# Recognition of the chaperone Tir by a minibinder

The target is the bacterial molecular chaperone Tir, or possibly one domain of it. The binder is a miniprotein of 63 residues.

Target sequence: MAIAFPSLDFFEELARRMESNAAEFEKLGFCDTVMGIKVDGDSSHLYSLTFDVFDCSEVRELSRADDAELDFLLEAPLPLWKEMFESIQKNGRPDPAYTLNSLSHVGDRMRVVYDDPEGHDKFYRFMATIQAFVDQASDLEIAWA

Starting binder sequence: SRAARERARRERLKNATLRKLRKRPGITEAEYFAYVADGGAQDLMHDAQLREVFDAFVAERNQ

The site on Tir spans loops, strands and helices. It includes the aromatic residues Phe30, Phe54 and Phe126, the basic Arg125, and many acids, among them Asp32, Asp52 and Glu69.

All structures and binding outcomes here are computed predictions, not measurements. Each mutant is compared with the reference, the best binder up to that point. The first reference is the starting design, which has no reliably modelled position on Tir.

## 1. R9N and A16M

The predicted consequence of R9N with A16M is weakened binding. In the binder's first helix, one change removes a positive charge and the other lengthens a small side chain. Neither design docks convincingly, so contacts cannot explain the difference.

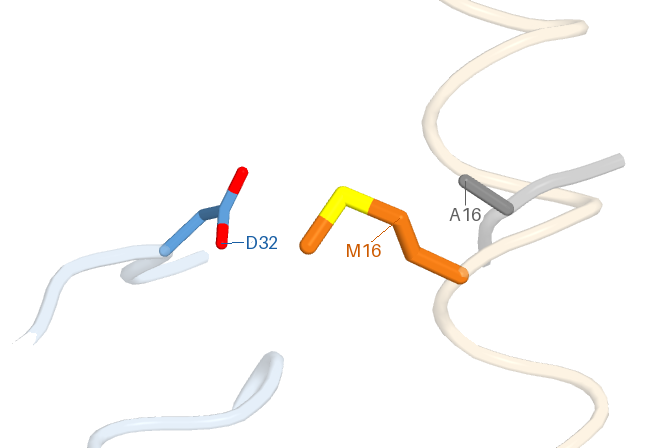
A16M near target Asp32, with the old binder laid onto the new pose, the old side chain gray, the new one orange and the target blue. Each close-up shows one of several predicted models, with close polar atoms joined by dashes; a bond that most other predictions lack is treated as absent in the text.

## 2. R12L and K20N

Should R12L and K20N be adopted, the target is expected to be held more weakly. The first helix loses two positive charges, which may lessen its attraction to an acidic site, although there is no dependable pose to confirm this.

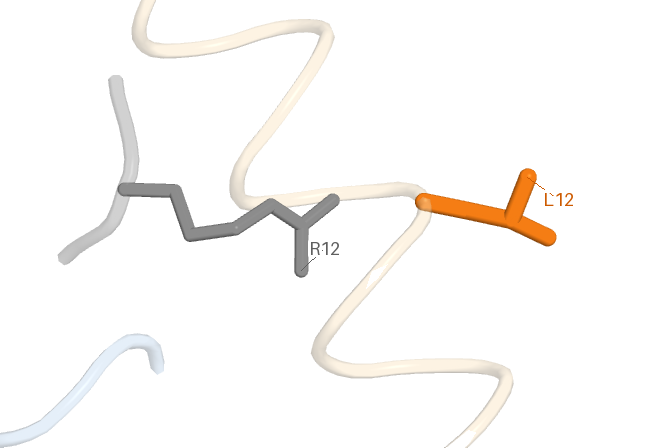
R12L, with the old binder laid onto the new pose and no target residue near enough to draw.

## 3. K20I and D38Q

K20I with D38Q probably impairs binding, as modelled. The first helix gives up a positive charge and the second a negative one. The binder's placement remains uncertain, and neither change can be singled out.

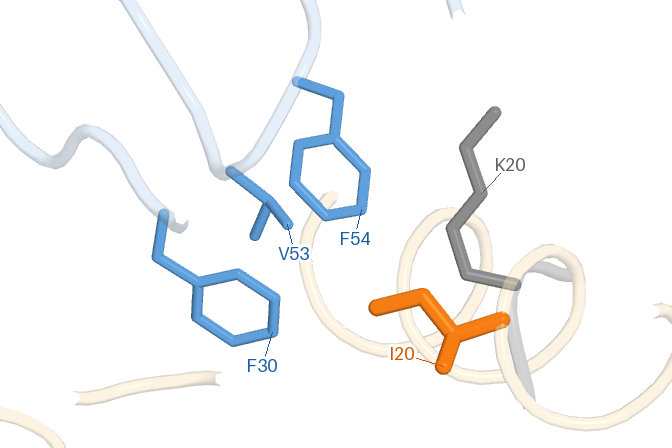
K20I near target Phe30, Val53 and Phe54, with the old binder superposed on the new pose.

## 4. R5K and R9L

The computed result of R5K with R9L is weakened binding. Lysine keeps the charge of arginine, while leucine discards it. Both lack the guanidinium group that pairs well with carboxylates, a possible cause that cannot be checked without a settled pose.

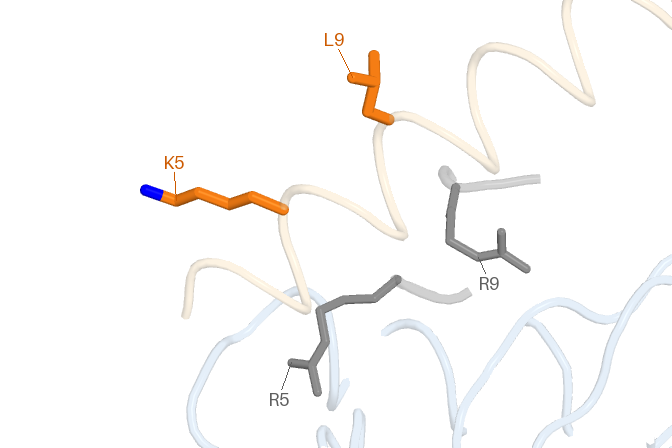
R5K and R9L, with the old binder superposed on the new pose and no target residue within drawing range.

## 5. A16M and G39A

With A16M and G39A in place, the target is predicted to be held more weakly. Each helix gains bulk at a small residue. Crowding is conceivable, but neither complex is defined well enough to show it. The starting design remains the reference.

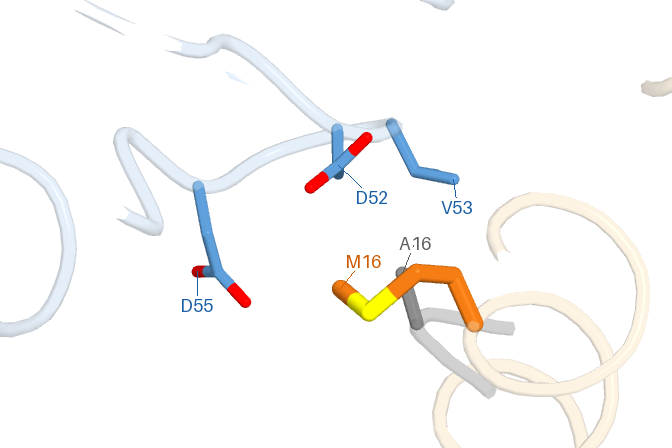
A16M beside target Asp52, Val53 and Asp55.

## 6. A8R and H46T

A8R with H46T is predicted to improve binding. The binder now takes a well-defined pose, in which its Arg8 forms a salt bridge with target Glu69. Thr46, in a binder loop, makes no lasting contact with Tir. The new charge pair is a plausible cause, though the loop change may help indirectly. This mutant becomes the reference.

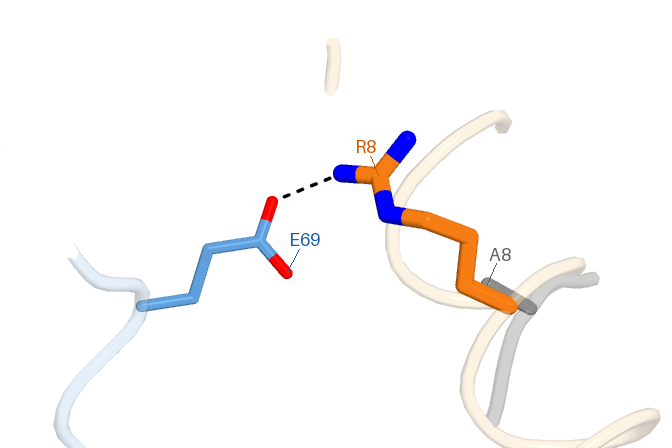
A8R beside target Glu69.

## 7. R8W and M45R

The predicted consequence of R8W with M45R is greatly weakened binding. Tryptophan cannot replace the salt bridge from binder Arg8 to target Glu69, and the pose becomes uncertain again. Binder Met45 has no persistent contact to lose, which points toward position 8 without isolating it.

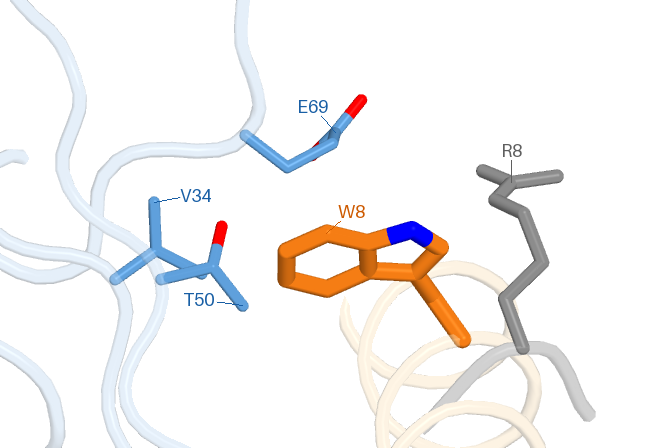
R8W with target Val34, Thr50 and Glu69.

## 8. R9F and A16D

Should R9F and A16D be adopted, the modelled hold on the target becomes far weaker. In the reference, binder Arg9 pairs with target Asp32, despite the like charge of target Lys122 nearby, and binder Ala16 rests against target Asp52 and Val53. The mutant has no reliable pose, perhaps because it both removes a salt bridge and sets one carboxylate beside another.

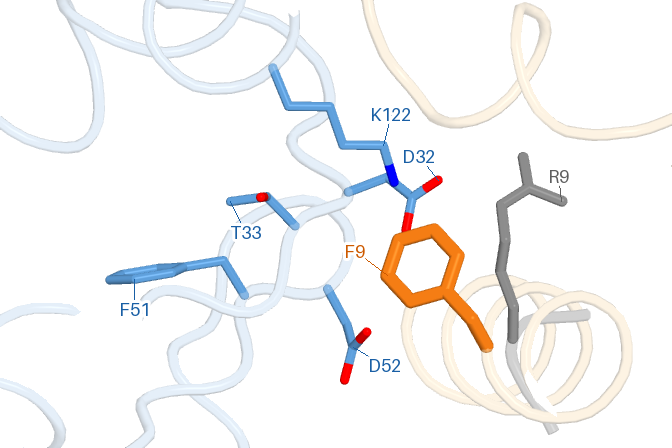
R9F laid onto the reference pose, near target Asp32, Asp52 and Lys122.

## 9. T17V and K20I

T17V with K20I probably improves binding, according to the prediction. Binder Thr17 only grazes target Phe30 and Val53, whereas valine, with a methyl in place of the hydroxyl, packs against Phe30. Binder Ile20 gives up the lysine's salt bridge to target Asp55, but keeps contact with target Phe54 and adds Val53. Elsewhere, binder Asp43 gains a backbone hydrogen bond to target Arg125.

Nonpolar side chains appear to suit this patch. K20I also occurs in the poorer mutant 3, so its value may depend on its setting. Both changes are carried forward.

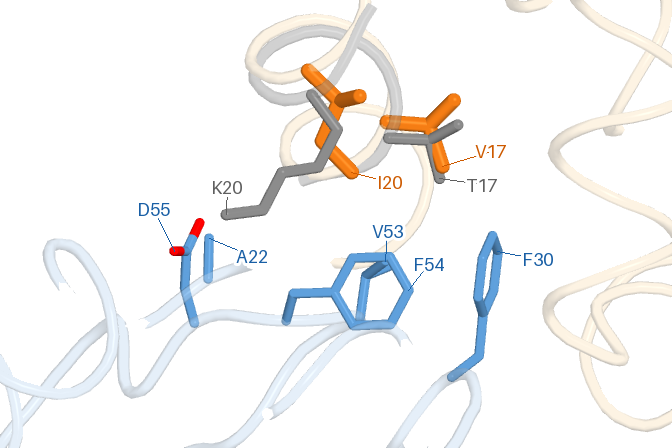
K20I and T17V with target Phe30, Val53, Phe54 and Asp55.

## 10. R5K and A16W

The computed result of R5K with A16W is much weaker binding. Binder Arg5 lies against target Glu69, hydrogen-bonds to its backbone and forms a salt bridge with target Asp71. Lysine may be unable to do all three, and tryptophan is probably too large for the place of binder Ala16 against target Asp52 and Val53. No dependable pose remains.

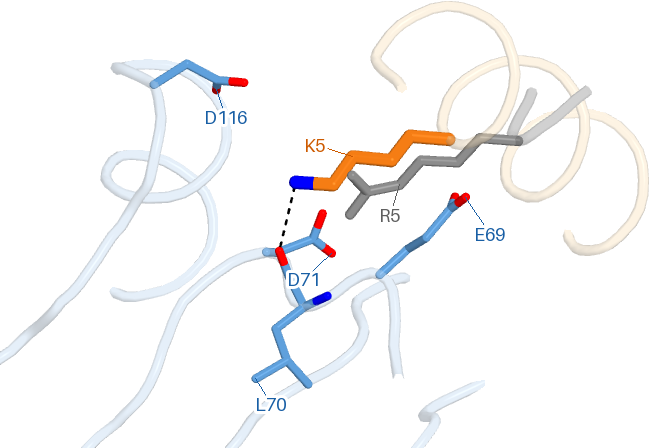
R5K with target Glu69, Leu70 and Asp71.

## 11. V17E and L44I

With V17E and L44I in place, the target is expected to be held far more weakly. In the reference, binder Val17 and Leu44 both touch target Phe30, and the leucine also meets target Asp32. The mutant cannot be placed with confidence. Burying a carboxylate against an aromatic ring is a likely penalty, though the isoleucine may contribute.

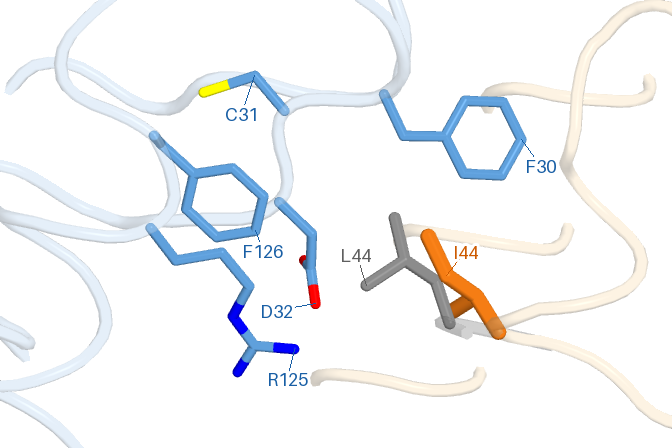
L44I among target Phe30, Cys31, Asp32, Arg125 and Phe126.

## 12. V36E and L44I

V36E with L44I is predicted to impair binding severely. Glu36, in the binder's second helix, lies against target Phe30 as the valine does. Binder Ile44 keeps the leucine's partners and adds target Cys31 and Phe126. Lost contacts therefore do not explain the result. The cost may come from stripping water from the glutamate, but L44I is shared with mutant 11 and cannot be cleared.

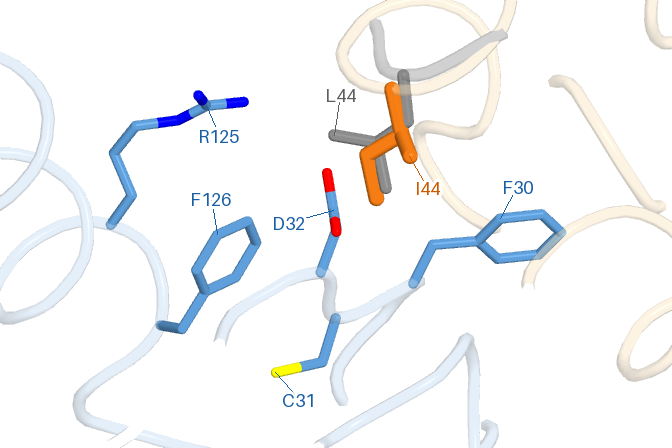
L44I with target Phe30, Cys31, Asp32, Arg125 and Phe126.

## 13. V36L and L44H

The modelled consequence of V36L with L44H is weakened binding. Binder Leu36 stays on target Phe30, as does His44, which trades target Asp32 for Phe126. The salt bridge from binder Arg19 to target Asp55 disappears, along with the hydrogen bond from binder Asp43 to target Arg125. Histidine may be too polar here, or the larger leucine may shift the binder.

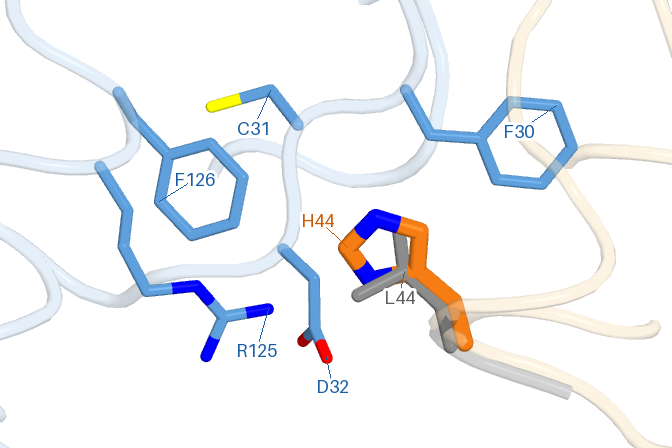
L44H near target Phe30, Asp32 and Phe126.

## 14. D43G and L44F

Should D43G and L44F be adopted, the target is predicted to be held far more tightly. Binder Phe44 retains the leucine's contacts with target Phe30 and Asp32 and extends to Arg125 and Phe126. Binder Gly43 only brushes target Arg125, without the earlier hydrogen bond.

A broad nonpolar ring seems to fill this aromatic corner well. Glycine may also help, by freeing the loop or by removing a negative charge near an acidic surface. The pair passes into the new reference.

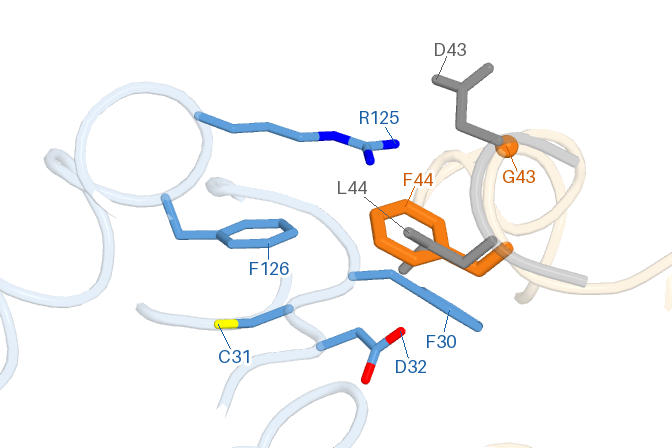
L44F and D43G with target Phe30, Asp32, Arg125 and Phe126.

## 15. L13D and R19E

L13D with R19E is expected to impair binding greatly. Binder Leu13 packs against target Asp32, while binder Arg19 lies at the fringe of target Asp52, Asp55 and Ser57. Both changes bring negative charge toward acids, and repulsion could explain why the mutant has no settled pose.

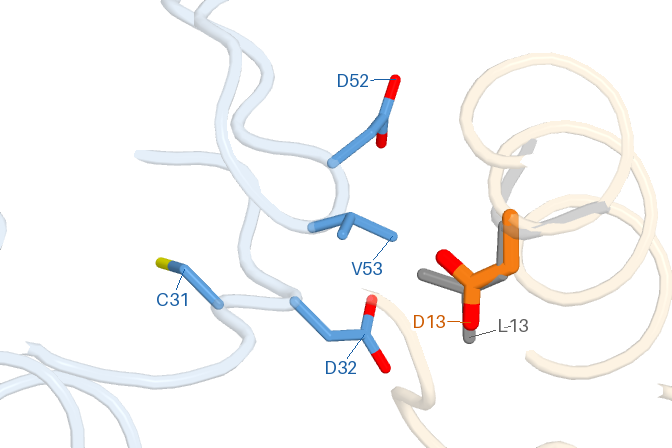
L13D laid onto the reference pose, with target Cys31, Asp32, Asp52 and Val53.

## 16. R12Y and Y35M

The predicted result of R12Y with Y35M is greatly weakened binding. Binder Arg12 forms salt bridges with both Asp32 and Asp52 of the target and touches its Thr50. Binder Tyr35 hydrogen-bonds to target Glu26 and packs against it and Phe54. The replacements lack the charge and the phenol group, respectively, and either loss may account for the poorly defined complex.

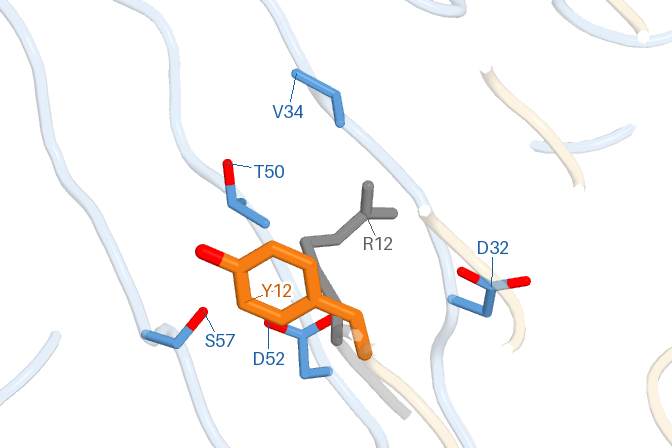
R12Y with target Asp32, Thr50 and Asp52.

## 17. I20Y and G39F

With I20Y and G39F in place, the computed hold on the target is far weaker. Binder Ile20 rests on target Phe54, and binder Gly39 comes close enough to target Phe30 for their backbones to hydrogen-bond. Large rings probably obstruct this close approach, and the mutant docks in no reliable way.

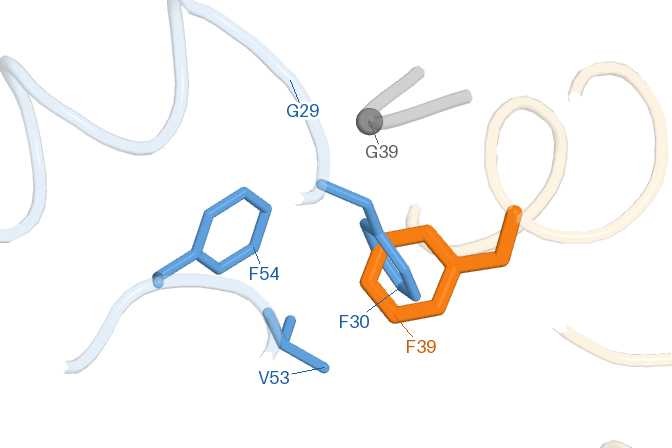
G39F laid onto the reference pose, with target Gly29, Phe30, Val53 and Phe54.

## 18. R10Y and F44A

R10Y with F44A probably impairs binding severely, as modelled. Binder position 10 makes no sustained contact as either residue. Binder Ala44 merely grazes target Asp32, losing the ring's packing against target Phe30, Arg125 and Phe126. Binder Lys23 also loses its salt bridge to target Glu19, and binder Tyr35 its packing against target Glu26. The missing ring is the likelier cause, and may help seat the wider interface.

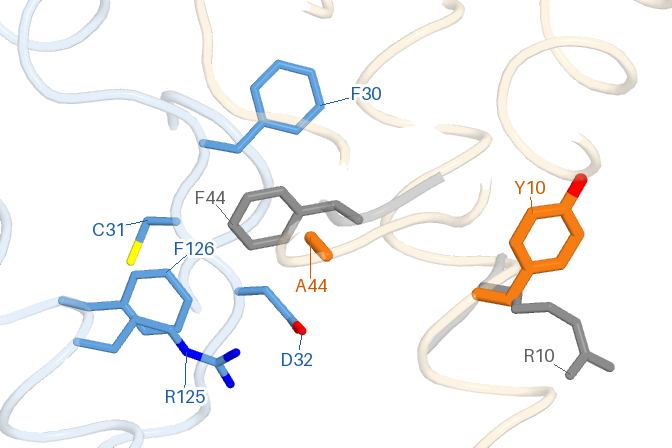
F44A and R10Y with target Phe30, Asp32, Arg125 and Phe126.

## What Tir asks of a binder

Mutant 14 ranks highest, with a confidently modelled interface and far better predicted binding than the start. It carries A8R, T17V, K20I, D43G, L44F and H46T.

Final binder sequence: SRAARERRRRERLKNAVLRILRKRPGITEAEYFAYVADGGAQGFMTDAQLREVFDAFVAERNQ

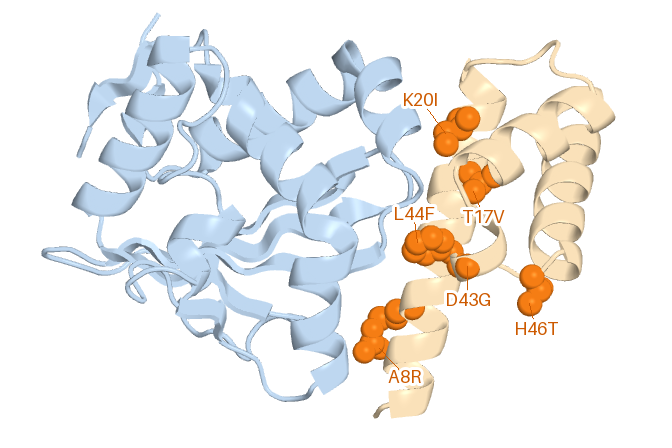
The final complex, with the target pale blue, the binder pale orange and side chains that differ from the start as orange spheres.

Because the changes come in pairs, preferences at single positions are inferences. Facing the target's acids, the predictions favor arginine at binder positions 5, 8, 9 and 12, which together engage target Asp71, Glu69, Asp32 and Asp52. Binder Lys23 and Tyr35 add polar links to target Glu19 and Glu26.

Facing the aromatic patch, they favor nonpolar side chains: binder Val17, Val36 and Ala41 around target Phe30, and binder Ile20 on target Phe54. At binder position 44, phenylalanine next to Gly43 fares best, reaching from target Phe30 to Phe126. Where the chains approach closely, they favor the binder's small Ala16 and Gly39.

The predictions disfavor acids at binder positions 13, 16, 17, 19 and 36, added bulk at 16 and 39, and the loss of the interface arginines or of the rings at 35 and 44.